# Fitting a Minibinder to an Acidic, Aromatic Surface

How does a small protein grip a surface that mixes carboxylates with aromatic rings? Charged groups give up their surrounding water reluctantly, while rings offer flat faces to cover. This is the problem posed by our target, a DUF7691 domain-containing protein from Rhodopirellula sp. SM50.

Target sequence: MFYSVDITKLQSIFGSNDNALLQAVLDGKADDLDDNDGFFEGYDLAIDSRTAMRNIFAGNVPTHDTSVAAMYGYVLKILCEHIGEFAGGDIYSTQILPMDSKLMSNGPPIPIPNDLGDFPEIGFLTAEGVVAERAAALNALSPDAPGFFDNMREYTHHELDEEELTEEIEAYQEVLGELVDQGKGTVAFRH

Starting binder, 64 residues with two helices: MREAYRILREMQFLMWLLREEFLERRRQNRRAGIDGDSDVSRELRAAHRRVREAYREFKEEYFQ

Backbone model:
């Protein structure tokens, strides 16, 4: 799932102590924050959604504490919904990517705990990174792309046919194309 | 390895579906002025937790 985001703005929020914007997010996303706390109630987490949001704005995030990674991941998603907008995709959209893709290897756009064995997994691209990533996706769709499909099968440990791989990369480049037109970066959440 | 990837994708879909259903039920209750979570909502959350635990164990075993 992709969000259209001004990445420079998002990164500047981390440690900003911008209390006016923090309060606007807490007020505008109150229901989403409450619902996220309700969801995590059975998980016995030591932190709630609003505290995680405040910690992001204060730059005081326990980046090595993977026990709260899921809370920070969904709180970041709520922040992206406030400062950005949904840009498309589904839970499968980030499973098949170009071999040299930077999306998921970049990790989260701000220093939050991220556990690759947990959800959501997080990736991002700057506006410039979206342009480069789309070029990689379009190159992978070239009929003459040497060994791309064989390499993709090896990396995914998956035996998709060329049509299925093509469809996934086409869908990806279409999302990236919209982001290029907007001049925006993206934050992606793999559930 | 092919089978392991399919299992992970199914677990991811199931986790996503369980969370989305939980959140939609909260939205519906809020529109209806109902406070708290139903037995079904609590079961959706518990099922998500169990699938998440299985997902983490499976991923660690096969995709270290």
């Amino acid at each position: 799932m992709f969000y259209s985001v001004d990445i420079t703005k998002l990164q500047s929020i981390f440690g900003s102590n911008d209390n006016a914007l923090l309060q606007a997010v807490l007020d505008g996303k109150a229901d989403d924050l409450d619902d996220n706390d309700g969801f995590f109630e059975g998980y016995d987490l030591a932190i709630d959604s609003r505290t995680a949001m405040r910690n992001i704005f204060a730059g005081n995030v326990p980046t090595h504490d993977t026990s709260v990674a899921a809370m920070y991941g969904y709180v970041l998603k709520i922040l992206c919904e406030h400062i950005g907008e949904f840009a498309g995709g589904d839970i499968y959209s980030t499973q098949i990517l170009p071999m040299d893709s930077k999306l998921m290897s970049n990790g989260p756009p701000i220093p939050i705990p991220n556990d690759l064995g947990d959800f959501p997994e997080i990736g991002f691209l700057t506006a410039e990174g979206v342009v480069a990533e789309r070029a990689a996706a379009l190159n992978a769709l070239s009929p003459d792309a040497p060994g791309f499909f064989d390499n993709m099968r090896e990396y995914t440990h998956h035996e998709l046919d060329e049509e299925e791989l093509t469809e996934e990369i086409e869908a990806y480049q279409e999302v990236l194309g919209e982001l290029v037109d907007q001049g925006k970066g993206t934050v992606a959440f793999r559930h | 390895m092919r089978e392991a990837y399919r299992i992970l994708r199914e677990m991811q879909f199931l986790m996503w579906l369980l969370r989305e259903e939980f959140l939609e039920r909260r939205r519906q209750n809020r529109r209806a002025g109902i406070d708290g979570d139903s037995d079904v909502s609590r079961e959706l959350r518990a099922a998500h937790r169990r699938v998440r635990e299985a997902y983490r164990e499976f991923k660690e075993e096969y995709f270290q």

Every structure and binding effect here is computed rather than measured. Each variant adds mutations to the current lead, initially the starting binder, and is compared with it. Mutated residues always belong to the binder.

## 1. R2→K, F22→H, K59→Q

Problem: R2 rests on target E159, F22 covers target G38 and F39, and K59 pairs with target E121. What do these three mutations do?

Solution: The variant is predicted to bind worse and is dropped. K2 and Q59 only graze the target, and H22 keeps just F39. Lost packing and the broken salt bridge may both contribute.

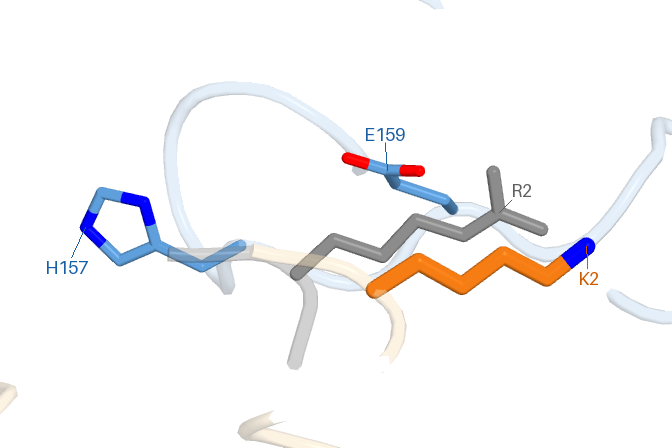
R2→K near target H157 and E159, with the old side chain gray, the new one orange and target residues blue. Dashes in these pictures mark polar contacts in a single prediction; the text follows the consensus of the predictions, so the two can differ.

## 2. R30→Q, K59→N

Problem: R30 forms salt bridges with target D31 and D35, and K59 with target E121. Can neutral amides stand in?

Solution: They are predicted to impair binding, so the current lead stays. Both amides scarcely reach the target, and the lost charge pairs probably explain the decline.

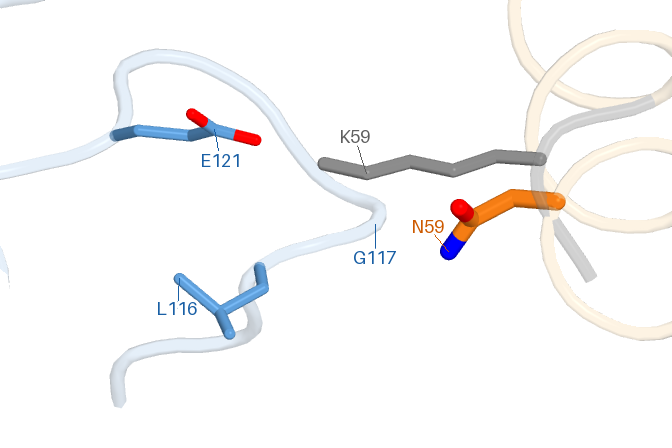
K59→N near target L116, G117 and E121.

## 3. Q12→N, R19→M, R52→V

Problem: Q12 hydrogen-bonds to target Q95, R19 to target N36, and R52 pairs with target D118. How do shorter side chains fare?

Solution: This variant, predicted to bind far worse, is discarded. N12 and M19 still pack against the target but lose their hydrogen bonds, while V52 loses steady contact. Packing apparently cannot replace these polar links.

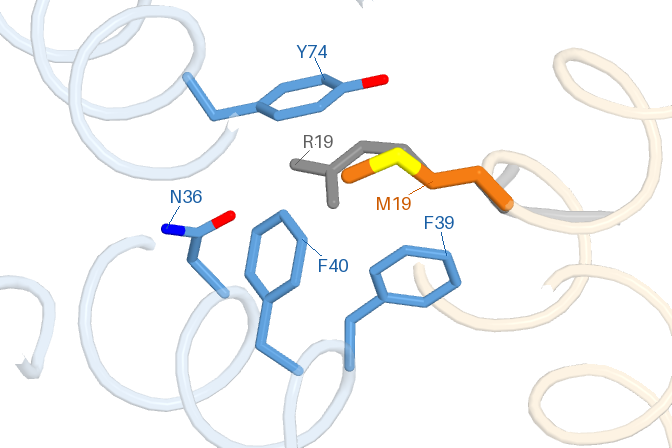
R19→M near target N36, F39, F40 and Y74.

## 4. Q12→K, R49→F

Problem: Q12 contacts target Q95 and H191. R49, on the second helix, lies against target Y43 and hydrogen-bonds to the G42 backbone. What follows from moving a charge and adding a ring?

Solution: The pair is predicted to improve binding and becomes the current lead. K12 makes only glancing contacts, whereas F49 packs against target F39, F40 and Y43. Covering that aromatic cluster is the likelier cause, though neither mutation is tested alone.

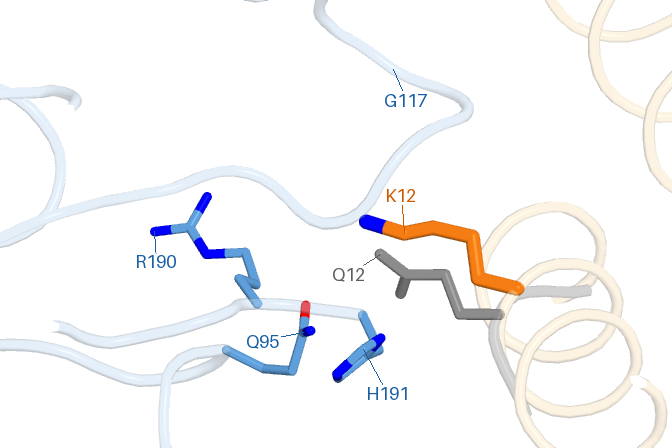
Q12→K near target Q95, R190 and H191.

## 5. Y5→Q, R9→P

Problem: In the current lead, Y5 hydrogen-bonds to target H157, and R9 has no steady partner. What happens with glutamine and proline early in the first helix?

Solution: Predicted binding is about unchanged, and we keep the current lead. Q5 still touches target H157, and P9 has no partner. Proline usually disturbs helices, so this end may contribute little.

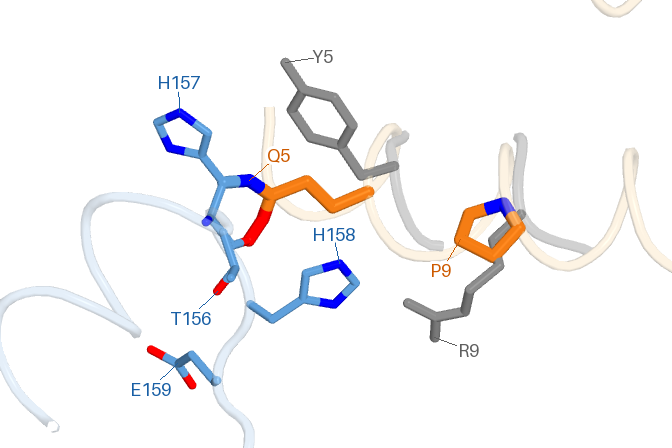
Y5→Q and R9→P near target H157, H158 and E159.

## 6. R2→E, R9→Y, R45→D

Problem: R2 touches target E159, R9 is free, and R45 engages target G38, F39 and E41. What do two acids and a tyrosine bring?

Solution: They are predicted to impair binding greatly and are not kept. Y9 gains contacts, but E2 approaches the like charge of target E159. D45 loses the G38 hydrogen bond and E41 salt bridge, and binder F49 leaves target F39 and F40. Repulsion and poorer aromatic packing plausibly outweigh the gains.

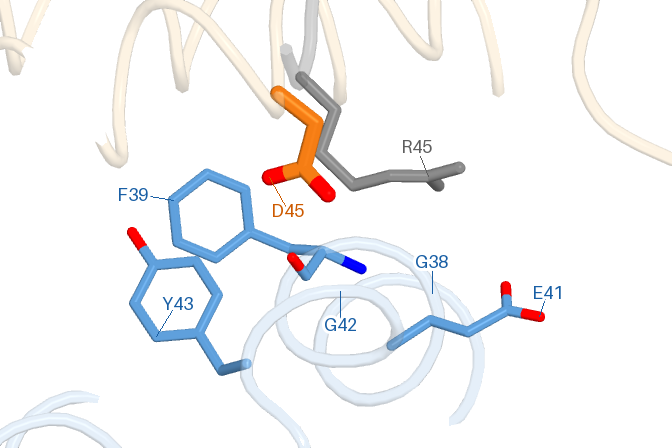
R45→D near target G38, F39 and E41.

## 7. R19→N, R45→N

Problem: R19 reaches target N36, F39 and Y74, while R45 also lies against F39. Can asparagine do both jobs?

Solution: The variant is predicted to bind much worse, and the current lead stands. Its placement is too uncertain to read contacts. Asparagine may lack the necessary reach or charge.

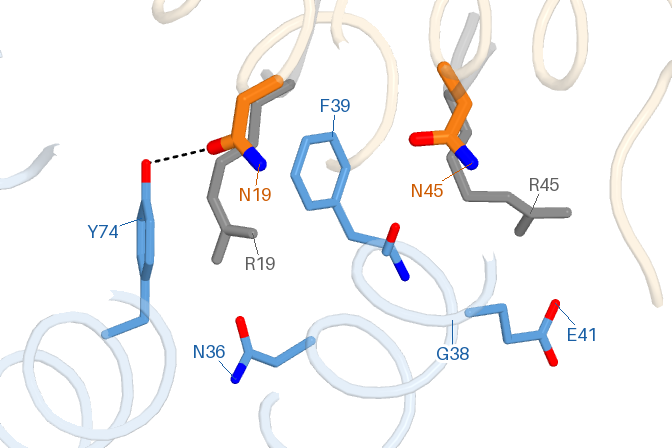
R19→N and R45→N near target N36, F39, E41 and Y74.

## 8. Y5→H, R26→N, H48→K

Problem: Y5 contacts target H157, R26 pairs with target D35, and H48 rests on target F39. How does this reshuffling of polar groups fare?

Solution: It is predicted to impair binding severely and is set aside. No reliable bound arrangement emerges, so contacts cannot explain the result. Removing R26's charge is one suspect.

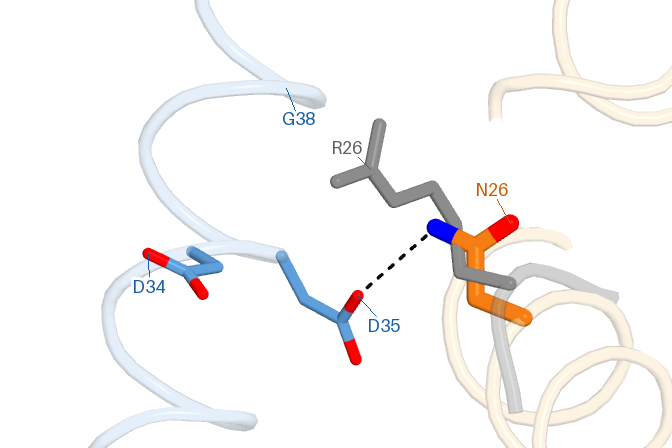
R26→N near target D34, D35 and G38.

## 9. R19→E, Y55→L

Problem: R19 hydrogen-bonds to target N36, and Y55 brushes target G117. What do glutamate and leucine change?

Solution: We retain the current lead, because this variant is predicted to bind worse. E19 still packs on target F39 and Y74, and L55 has no steady contact. As with methionine at 19, the missing N36 bond may matter.

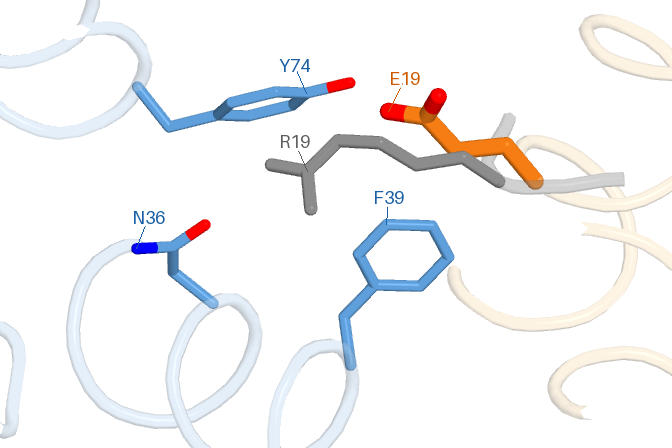
R19→E near target N36, F39 and Y74.

## 10. F22→M, R56→M

Problem: F22 covers target G38 and F39, and R56 pairs with target D118. Does flexible methionine suit these places?

Solution: Together the mutations are predicted to impair binding, and neither is kept. M22 loses G38, as histidine did, and M56 touches D118 without a salt bridge. Either loss could be responsible.

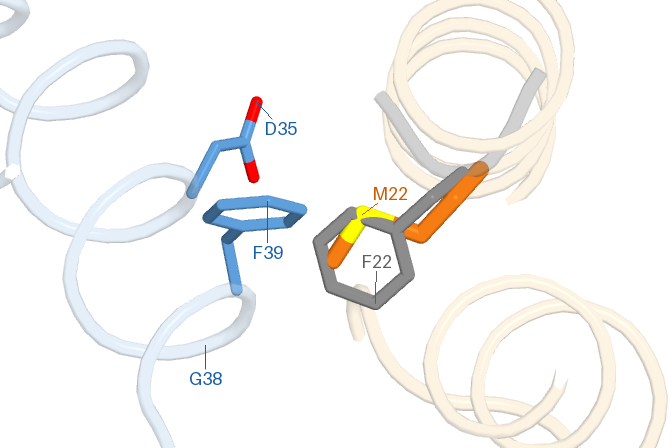
F22→M near target D35, G38 and F39.

## 11. R2→L, R26→G

Problem: R2 lies against target E159 and R26 against target D35. What happens with leucine and glycine?

Solution: The variant is predicted to bind far worse and goes no further. L2 moves to target H157, while G26 has no steady contact. Glycine forfeits the D35 salt bridge and may also loosen the helix.

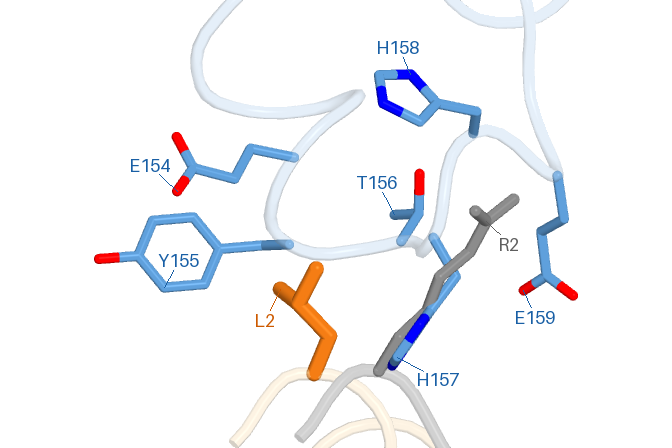
R2→L near target H157, H158 and E159.

## 12. R2→H, L23→H, F49→Y

Problem: R2 touches target E159, L23 touches target D35, and F49 meets target F39, F40 and Y43. How do polar rings compare?

Solution: Predicted to impair binding sharply, they leave the current lead in place. H2 gains a hydrogen bond to the target H157 backbone and H23 stays on D35, but Y49 keeps only Y43. Uncovering the two phenylalanines may be costly.

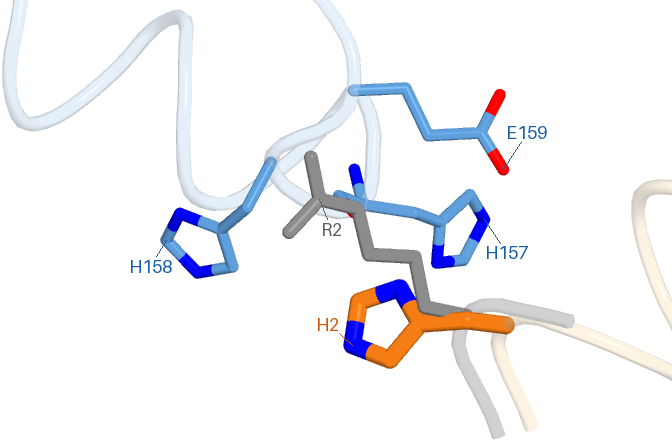
R2→H near target H157, H158 and E159.

## 13. R45→Y, R56→E, K59→A

Problem: R45 pairs with target E41, R56 pairs with target D118, and K59 now skims target L116 and G117. What does exchanging all three do?

Solution: This variant is predicted to bind much worse and is dropped. Y45 finds backbone hydrogen bonds, but E56 and A59 lack steady partners. The binder shifts, and its R26 loses target D35. Less positive charge probably suits this acidic surface poorly.

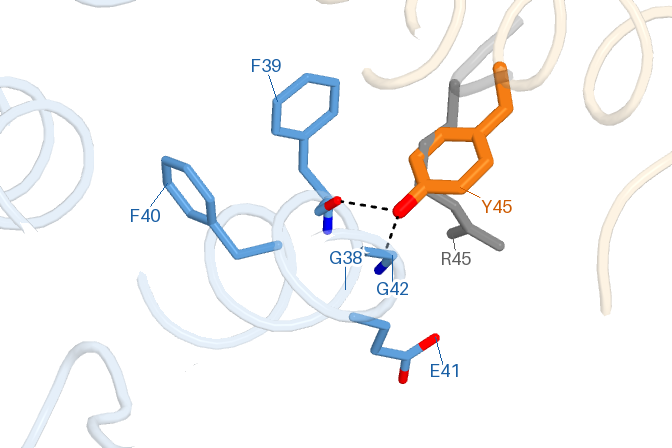
R45→Y near target F39, E41 and G42.

## 14. Y5→F, R45→K, F49→W

Problem: Y5 contacts target H157, R45 engages target G38, F39 and E41, and F49 covers the aromatic cluster. What comes of swapping each for a chemical relative?

Solution: The variant is predicted to bind better and becomes the current lead. F5 loses steady contact, and K45 keeps G38 and F39 without the E41 salt bridge. W49 covers all three rings and hydrogen-bonds to the target F39 backbone, while binder R26 gains a bond to the target D34 backbone. These new bonds plausibly help, though no mutation is isolated.

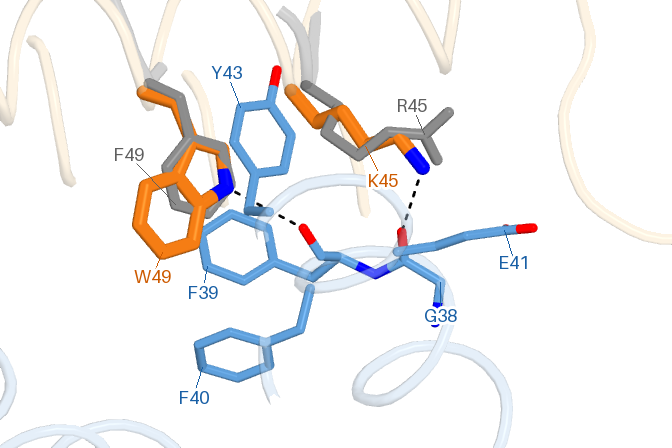
R45→K and F49→W near target G38, F39, F40 and Y43.

## 15. R2→S, R26→K

Problem: R2 now has no steady partner, while R26 engages target D34 and D35. Are serine and lysine adequate substitutes?

Solution: They are predicted to impair binding, and the current lead remains. S2 grazes target H157. K26 touches D35 but loses both the salt bridge and the D34 bond, suggesting that arginine's reach and branched tip matter beyond its charge.

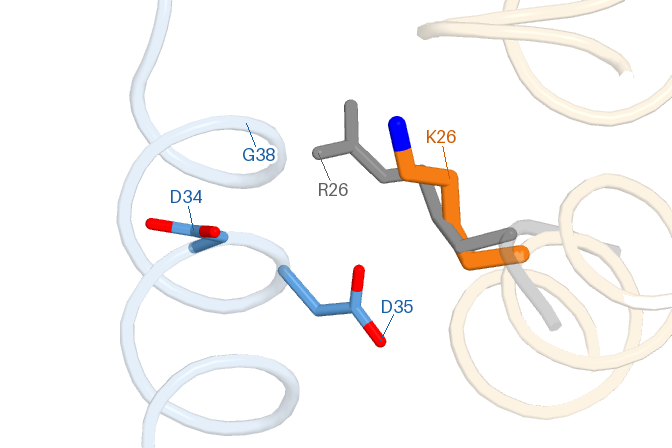
R26→K near target D34, D35 and G38.

## What this target wants

Variant 14 is the best overall. It carries Y5→F, Q12→K, R45→K and R49→W, and is predicted to bind far better than the start, with a confidently modelled interface.

Final binder: MREAFRILREMKFLMWLLREEFLERRRQNRRAGIDGDSDVSRELKAAHWRVREAYREFKEEYFQ

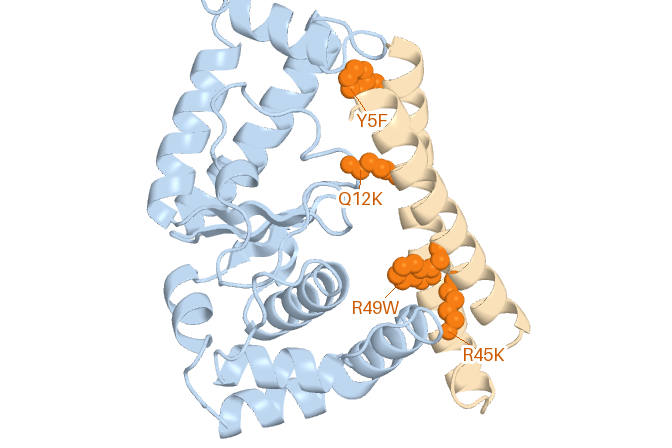
The final complex, with the target pale blue, the binder pale orange and the mutated side chains as orange spheres.

The predictions favor covering the target's aromatic cluster with tryptophan at binder position 49, supported by F22 and H48 against target F39. Binder F13 and W16 pack around target I91, and M15 meets target F119, although these three were never mutated.

They also favor arginine at binder position 19 for target N36, at 26 and 30 for the acids around target D35, and at 52 for target D118. Position 45 appears to want a long, positive side chain, with lysine sufficient. Binder positions 5 and 9 seem tolerant.

Because mutations always came in groups, these preferences are inferences. On that basis, avoid adding acids at the interface, shortening the charged side chains, or putting tyrosine at 49.